An antibody Fv against a bacterial ribonuclease P protein

The target was the protein component of ribonuclease P, the enzyme that trims the 5′ ends of precursor tRNAs, from Candidatus Pelagibacterales. The site spanned strands, helices and loops, with aromatic and aliphatic side chains set among polar and often basic ones.

Target sequence: MKIETLKSSKDFKRLKSGKFHRSHSFLLQGMENFNSKKPRVGYTVTKQNGNAVIRNRIKRRLKSAAQDVFNNIEDKKWDYVMIGKKNALIISFDKLKSEIEFAINKIHKS

Starting Fv: VH: DVQLQESGPSLVKPSQTLSLTCSVTGDSDDDDAWSWIRKFPGNRLEYMGYVLGDGRTNYNPSLKSRISITRDTSKNQYYLDLNSVTTEDTATYYCANFDYGYWGQGTLVTVSA VL: DIVLTQSPATLSVTPGNSVSLSCRASQSVTFALHWYQQKSHESPRLLIKYASVRASGIPSRFSGSGSGTDFTLSINSVETEDFGMYFCQQEYNDPYTFGGGTKLEIK

Here is the predicted structure of the unmutated complex.
Amino acid sequence: MKIETLKSSKDFKRLKSGKFHRSHSFLLQGMENFNSKKPRVGYTVTKQNGNAVIRNRIKRRLKSAAQDVFNNIEDKKWDYVMIGKKNALIISFDKLKSEIEFAINKIHKS
Amino acid sequence: DVQLQESGPSLVKPSQTLSLTCSVTGDSDDDDAWSWIRKFPGNRLEYMGYVLGDGRTNYNPSLKSRISITRDTSKNQYYLDLNSVTTEDTATYYCANFDYGYWGQGTLVTVSA
Amino acid sequence: DIVLTQSPATLSVTPGNSVSLSCRASQSVTFALHWYQQKSHESPRLLIKYASVRASGIPSRFSGSGSGTDFTLSINSVETEDFGMYFCQQEYNDPYTFGGGTKLEIK
């Protein structure tokens, strides 16, 4: 299943008022969106984490690690934003997936 | 390199608010979070909370009713306010960056009548 | 909250001998477990991050191992500058928590 992507700056700003969880590799934000049939996920990296090449590598790694995790919740009516940090390039792929799974569960239960 | 320095009173009376400042100097990746940690007599460390660059906070649930962590980006400072203190709040207070790679030197705060 | 239990509370050792310090988590923290040293009158110093990666400038006599719930800090051939407090810390989930510490002291 393909997870829909959040891309608008309006949606990114709206998610700042939602739930959040900070790990070493990213900040996860999320909120319910009952108008959606499936989860939508946006990815961003601030300029402080590197140039455009580095930031795109962080985003791609986060998307890859998150794909399996979000596929397991494909019937959730939530929007999410993942804000990547430099550590997302350094941490092992398995550790990154574990952090994402925990962060999602944390914000769902909060 | 980054340097952090705690400042504030060394003595606070019970029921008052403990207020501390963390000043950050040097080259920092300050899109991160900044934390307060305290060390009680007997060497027990307690995470108190952090503030994000945009002002959002996360607090230890044990302190949530009494704690406020804020920041002033123009001064490169962030602050701890702990309300309604008791003698059990006597500790050395540290500020640190989120991943605890940089810590301040710590400031001892004693709560007594 | 994730509770980290360190043992022993105090460890007496003659310089030159090797020691192992234990940290046990109340639930899995995967590899998100760090070790700090705090000498008298100093701020904590990061030794090991992610269970097993030495921080910059840390001597090779320090090593870490473990994952999930059980972690070990090993110091081969303890030197006199190694005496002090050792803390583990998890940053897997909020609130981040610390262990109670192990005091390493001269025998």

Residues are numbered sequentially along each chain, not by an antibody scheme. Every structure and every statement about binding here came from computation rather than experiment.

At the start, heavy-chain Asp32 formed salt bridges with target Arg22 and Lys85, while heavy-chain Tyr50, Leu52 and Arg56 gathered around target Phe20. Light-chain Tyr50 lay against target His24 and Ile91, and light-chain Tyr92 against target Phe102.

The first round combined heavy-chain T57I/N58W with light-chain T30L, and predicted affinity was lower than for the starting design. Heavy-chain Thr57 had only grazed target Phe20, and the other two residues had no steady partner. With all three made larger and hydrophobic, the Fv could not be placed reliably, so the contacts offered no explanation.

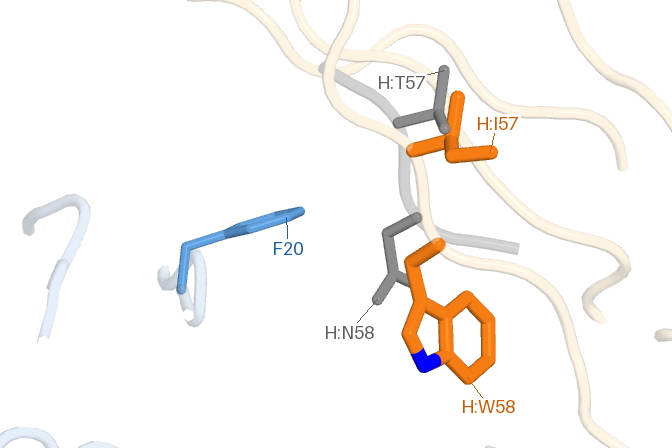
Heavy-chain T57I/N58W near target Phe20, with old side chains gray, new ones orange and target residues blue. Each close-up shows one of several predicted models, with close polar atoms joined by dashes; a bond that most other predictions lack is treated as absent in the text.

Heavy-chain R56E with light-chain Y92D, in round two, was computed to be unfavorable. Heavy-chain Arg56 had rested on target Phe20 and hydrogen-bonded to target Gln29 and the Lys16 backbone, while light-chain Tyr92 covered target Phe102. The variant had no dependable pose. Acids might seem to suit a basic target, but these probably replaced neither the arginine's hydrogen-bond donors nor the tyrosine's flat surface.

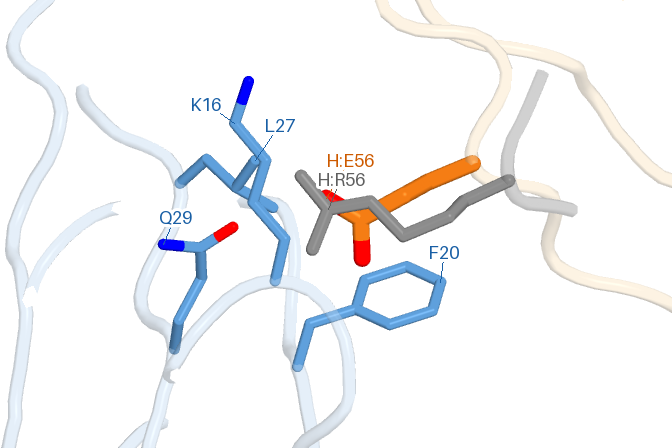
Heavy-chain R56E, overlaid on the earlier pose, with target Lys16, Phe20, Leu27 and Gln29.

Round three tried light-chain D94S alone, and predicted affinity was much lower. The aspartate had made only marginal contact with target Lys106, yet the serine variant gave no convincing complex. Losing a negative charge near that lysine may have mattered, though so slight a contact hardly explained the size of the effect.

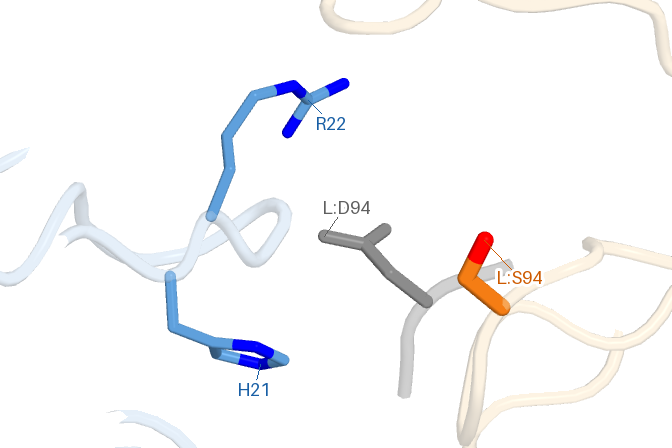
Light-chain D94S, shown with target His21 and Arg22.

In round four, heavy-chain L52Y with light-chain Y92V/N93Q was computed to be strongly unfavorable. Heavy-chain Leu52 had sat against target Phe20 and Leu27, light-chain Tyr92 against target Phe102, and light-chain Asn93 at the fringe of target Phe102 and Lys106. The new arrangement was uncertain. Tyrosine may have crowded the leucine's space, or valine may have been too short to replace a ring.

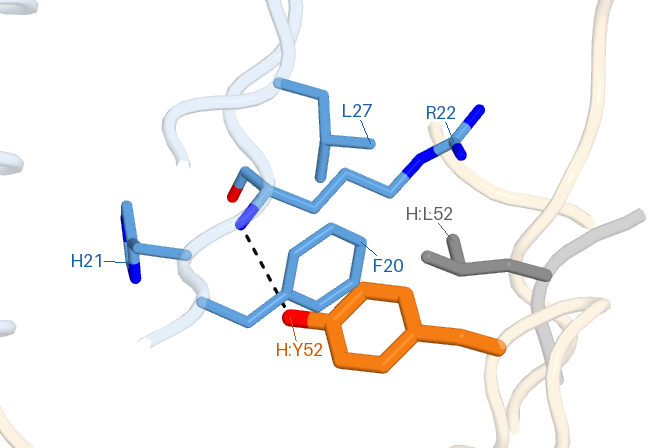
Heavy-chain L52Y beside target Phe20, His21, Arg22 and Leu27.

Round five paired heavy-chain D99H with light-chain K49Y. Predicted affinity was higher, and this design replaced the start as the running best. In CDR-H3, the aspartate had touched only target His24, whereas histidine lay along Arg22, Ser23 and His24. In the light-chain framework, a lysine without a steady partner became a tyrosine that contacted target His24, Asn87 and Ile91 and hydrogen-bonded to Asn87. Both rings plausibly filled unused space, though their contributions could not be separated. Heavy-chain Asp29 also gained a salt bridge to target Lys85, while light-chain Glu91 lost its hydrogen bond to target His24.

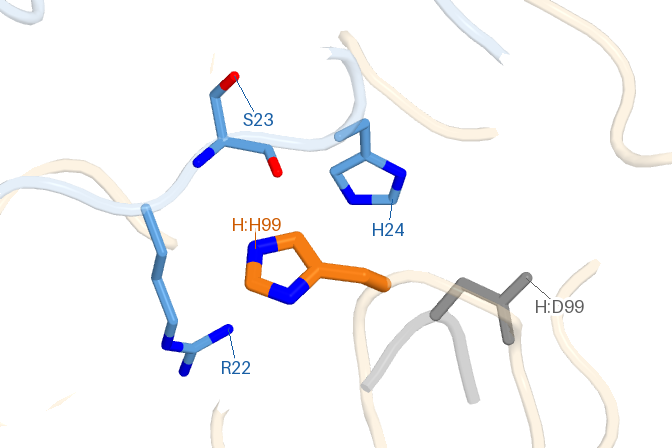
Heavy-chain D99H with target Arg22, Ser23 and His24.

Light-chain F31T/E91L followed in round six and left predicted affinity far below the new running best. Light-chain Phe31 had lain across target Ser98 and Glu99, whereas threonine met Lys95. Light-chain Glu91 had brushed target His24 and Phe102, and leucine held no steady contact. The heavy chain also lost polar links to target Thr46, Gln48 and Lys85, suggesting that the whole Fv had shifted.

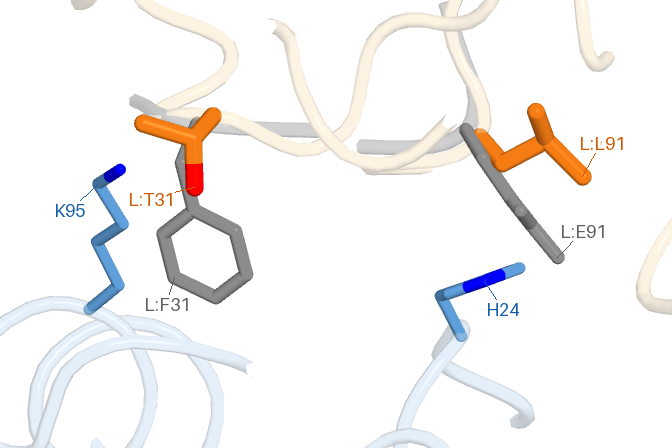
Light-chain F31T/E91L with target His24 and Lys95, the old binder overlaid on the new pose.

Round seven, heavy-chain D31N/F98L/Y100D, was computed to be favorable, and all three changes were carried forward. Heavy-chain Asn31 kept the aspartate's contact with target Leu27, added Ile83 and made a backbone hydrogen bond to target Arg22. A neutral amide may sit more comfortably than a charge beside those aliphatic side chains. Heavy-chain Leu98 skimmed target His24 as the phenylalanine had. Heavy-chain Asp100 gave up the tyrosine's faint contacts with target Asn49 and Lys85 and had no steady partner in this model.

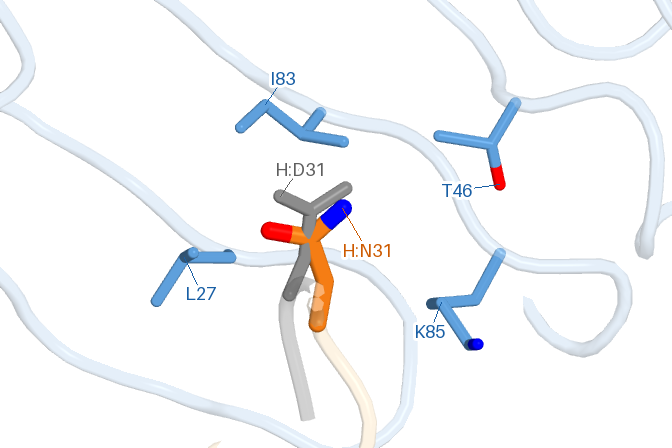
Heavy-chain D31N among target Leu27, Thr46, Ile83 and Lys85.

With light-chain Y49K/Y96F in round eight, predicted affinity was much lower. The reversion removed the tyrosine that engaged target His24, Asn87 and Ile91, and no reliable pose remained. Light-chain Tyr96 had only grazed target His21, making the reversion the likelier cause, although it was not tested alone.

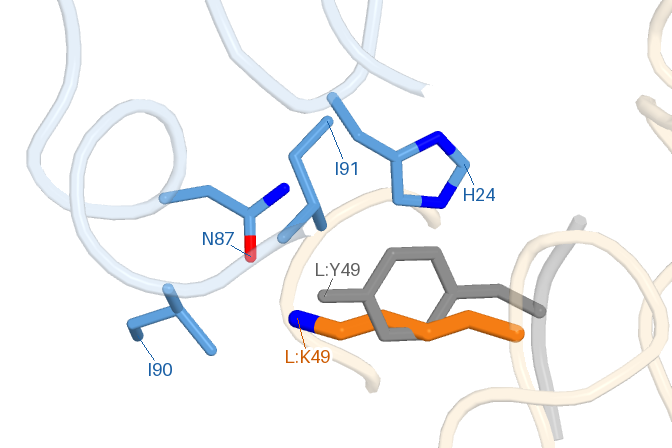
Light-chain Y49K, overlaid on the earlier pose, with target His24, Asn87, Ile90 and Ile91.

Heavy-chain L52M, alone in round nine, gave higher predicted affinity and joined the running best. Leucine had contacted target Phe20 and Leu27; methionine kept Phe20 and reached Arg22 instead. Its flexible, unbranched chain may fit here better than leucine or the rigid tyrosine tried earlier. Heavy-chain Tyr50 also settled against target Arg22, and heavy-chain His99 hydrogen-bonded to the target Ser23 backbone. The gain came despite losing both salt bridges of heavy-chain Asp32 and the backbone hydrogen bond of heavy-chain Asn31.

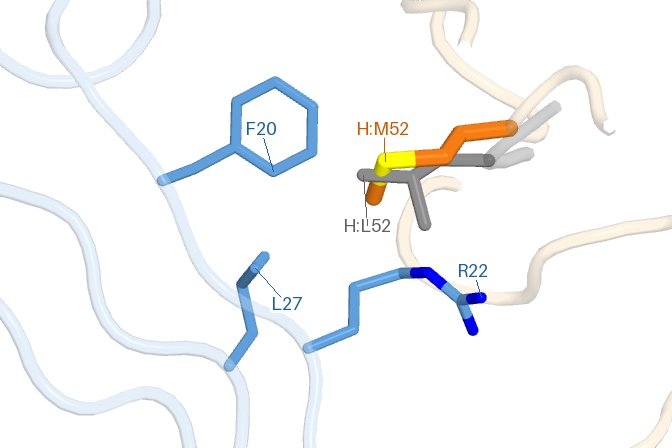
Heavy-chain L52M with target Phe20, Arg22 and Leu27.

Round ten made the reversion heavy-chain N31D, which was computed to be unfavorable. Aspartate made a backbone hydrogen bond to target Arg22 but lost the asparagine's packing against target Leu27 and Ile83. A salt bridge that heavy-chain Asp100 had by then formed with target Lys85 also disappeared. This isolated one change from round seven and supported a preference for the neutral side chain.

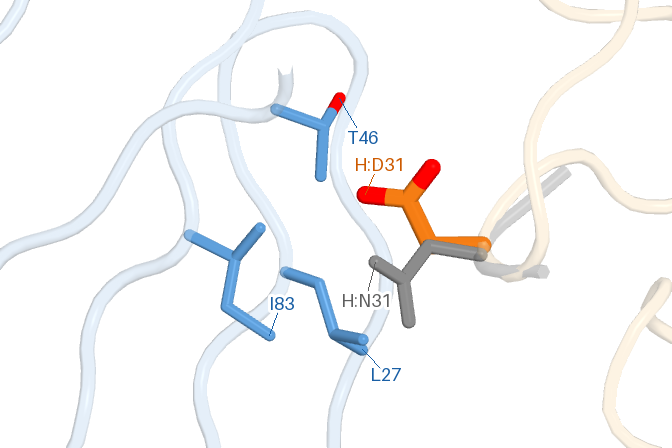
Heavy-chain N31D near target Leu27, Thr46 and Ile83.

Round eleven brought together heavy-chain R56D/H99Y and light-chain Y50K, for a far lower predicted affinity. Heavy-chain Arg56 had engaged target Phe20 and Gln29, and heavy-chain His99 the target stretch from Arg22 to His24. Light-chain Tyr50 had nestled against target His24, Ile91 and Glu99, with hydrogen bonds to His24, Lys95 and Glu99. With three well-connected residues replaced, the Fv could not be positioned with confidence, and no single change could be blamed.

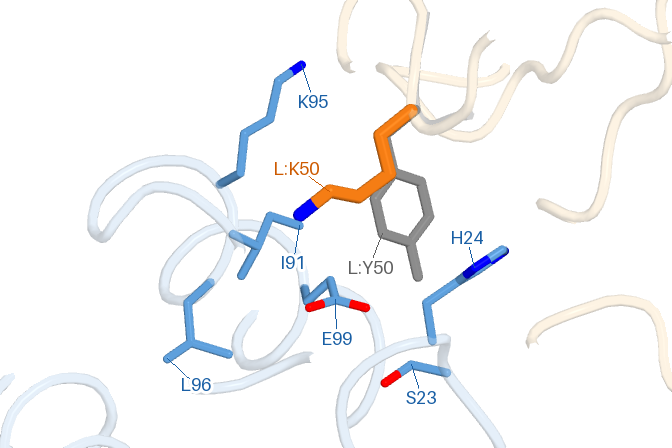
Light-chain Y50K, overlaid on the earlier pose, with target Ser23, His24, Ile91, Lys95, Leu96 and Glu99.

In round twelve, light-chain A32V was computed to be favorable and was kept. Alanine had made no steady contact, whereas valine reached target Phe102. The added nonpolar surface against that ring apparently outweighed a lost contact between neighboring light-chain Phe31 and target Glu99.

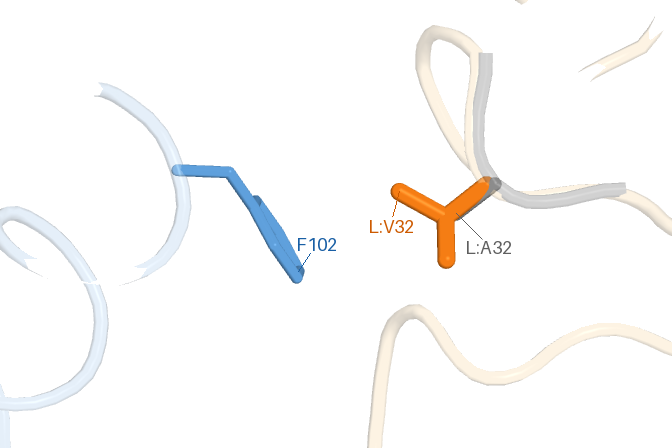
Light-chain A32V beside target Phe102.

Round thirteen tested light-chain V32D/V53Y, and predicted affinity was much lower. Light-chain Asp32 lost the valine's contact with target Phe102, as might be expected of a carboxylate beside a hydrophobic ring. Light-chain Tyr53 kept its predecessor's contact with target Lys95, adding target Ile91 and a hydrogen bond to the Ser92 backbone. However, light-chain Phe31 slid off target Phe102, and the heavy-chain Asp100 salt bridge broke. Those losses probably dominated, leaving the tyrosine's own worth unknown.

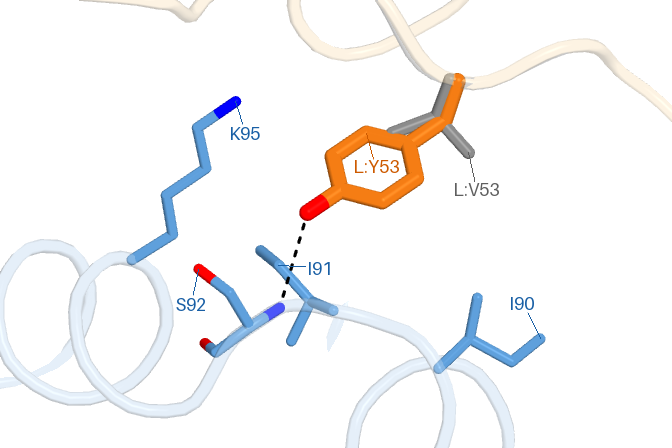
Light-chain V53Y with target Ile90, Ile91, Ser92 and Lys95, the old binder overlaid on the new pose.

Light-chain F31G, in round fourteen, lowered predicted affinity. The phenylalanine had rested on target Ser98 and Phe102, and glycine reached neither. New contacts from light-chain His34 and Tyr50 to target His24 did not compensate, suggesting that the ring supplied useful packing, though glycine may also have loosened the loop.

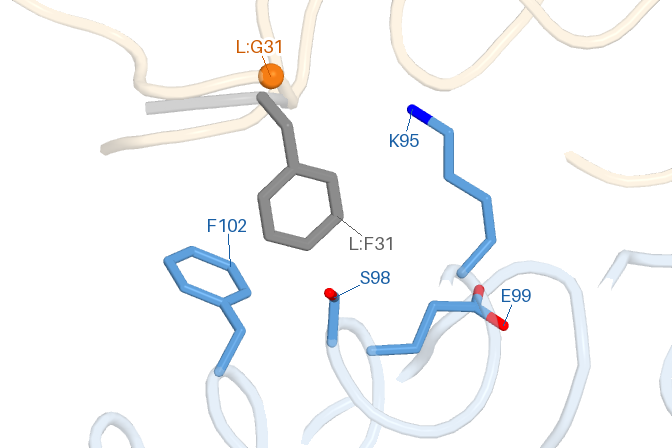
Light-chain F31G with target Lys95, Ser98, Glu99 and Phe102.

Round fifteen introduced heavy-chain S28Y, which left predicted affinity about the same and was not kept. The serine's backbone hydrogen bond to target Gln48 gave way to a glancing contact, while heavy-chain Asp27 came to lie against that glutamine. The two effects may have cancelled.

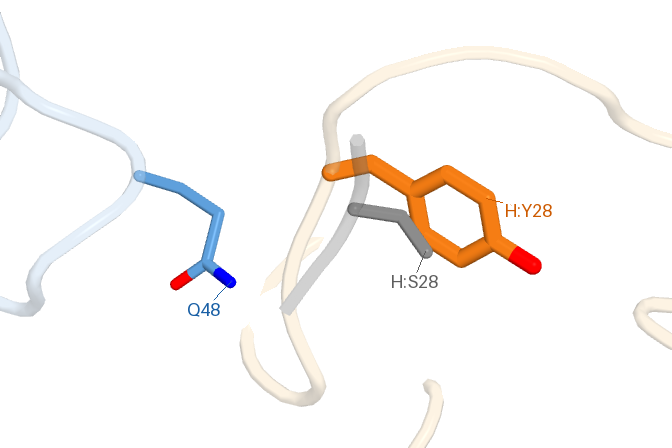
Heavy-chain S28Y beside target Gln48.

In round sixteen, light-chain F31I/Y49K was computed to be strongly unfavorable. It removed the phenylalanine lying on target Ser98 and Phe102, along with the tyrosine that met target His24 and Ile91 and hydrogen-bonded to Asn87. No trustworthy pose emerged. This echoed round eight, but again the lysine came with another change that could have contributed.

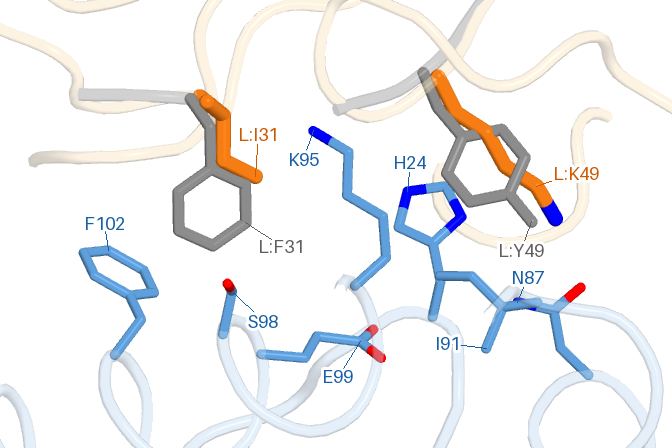
Light-chain F31I/Y49K, overlaid on the earlier pose, with target His24, Asn87, Ile91, Lys95, Ser98, Glu99 and Phe102.

The best design overall was the one from round twelve, carrying heavy-chain D31N/L52M/F98L/D99H/Y100D and light-chain A32V/K49Y. Its predicted affinity was much higher than the starting design's, and its interface was modelled with confidence.

Final Fv: VH: DVQLQESGPSLVKPSQTLSLTCSVTGDSDDNDAWSWIRKFPGNRLEYMGYVMGDGRTNYNPSLKSRISITRDTSKNQYYLDLNSVTTEDTATYYCANLHDGYWGQGTLVTVSA VL: DIVLTQSPATLSVTPGNSVSLSCRASQSVTFVLHWYQQKSHESPRLLIYYASVRASGIPSRFSGSGSGTDFTLSINSVETEDFGMYFCQQEYNDPYTFGGGTKLEIK

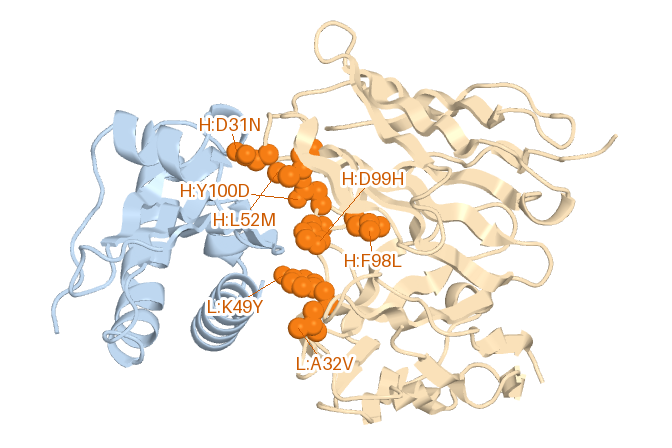
The whole final complex, with the target pale blue, the binder pale orange and side chains that differ from the start as orange spheres.

Against this target, the predictions favored close packing around three rings, Phe20, His24 and Phe102, supported by hydrogen bonds. Around target Phe20 and Arg22, that meant flexible heavy-chain Met52 and aromatic Tyr50, with heavy-chain Arg56 reaching target Gln29. Target His24 was best served by polar rings: heavy-chain His99 and light-chain Tyr49 and Tyr50. Target Phe102 suited the hydrophobic surfaces of light-chain Phe31, Val32 and Tyr92. Neutral heavy-chain Asn31 was preferred beside target Leu27 and Ile83, while heavy-chain Asp100 paired with target Lys85.

Single changes gave the firmest support for heavy-chain Asn31 and Met52 and light-chain Phe31, Val32 and Asp94, the last despite its scant contact. Combined changes argued, less directly, against acids at heavy-chain position 56 or light-chain positions 32 and 92, and against lysine in place of light-chain Tyr49 or Tyr50. Basic as the site was, the predictions favored keeping acids near its lysines and away from its hydrophobic patches.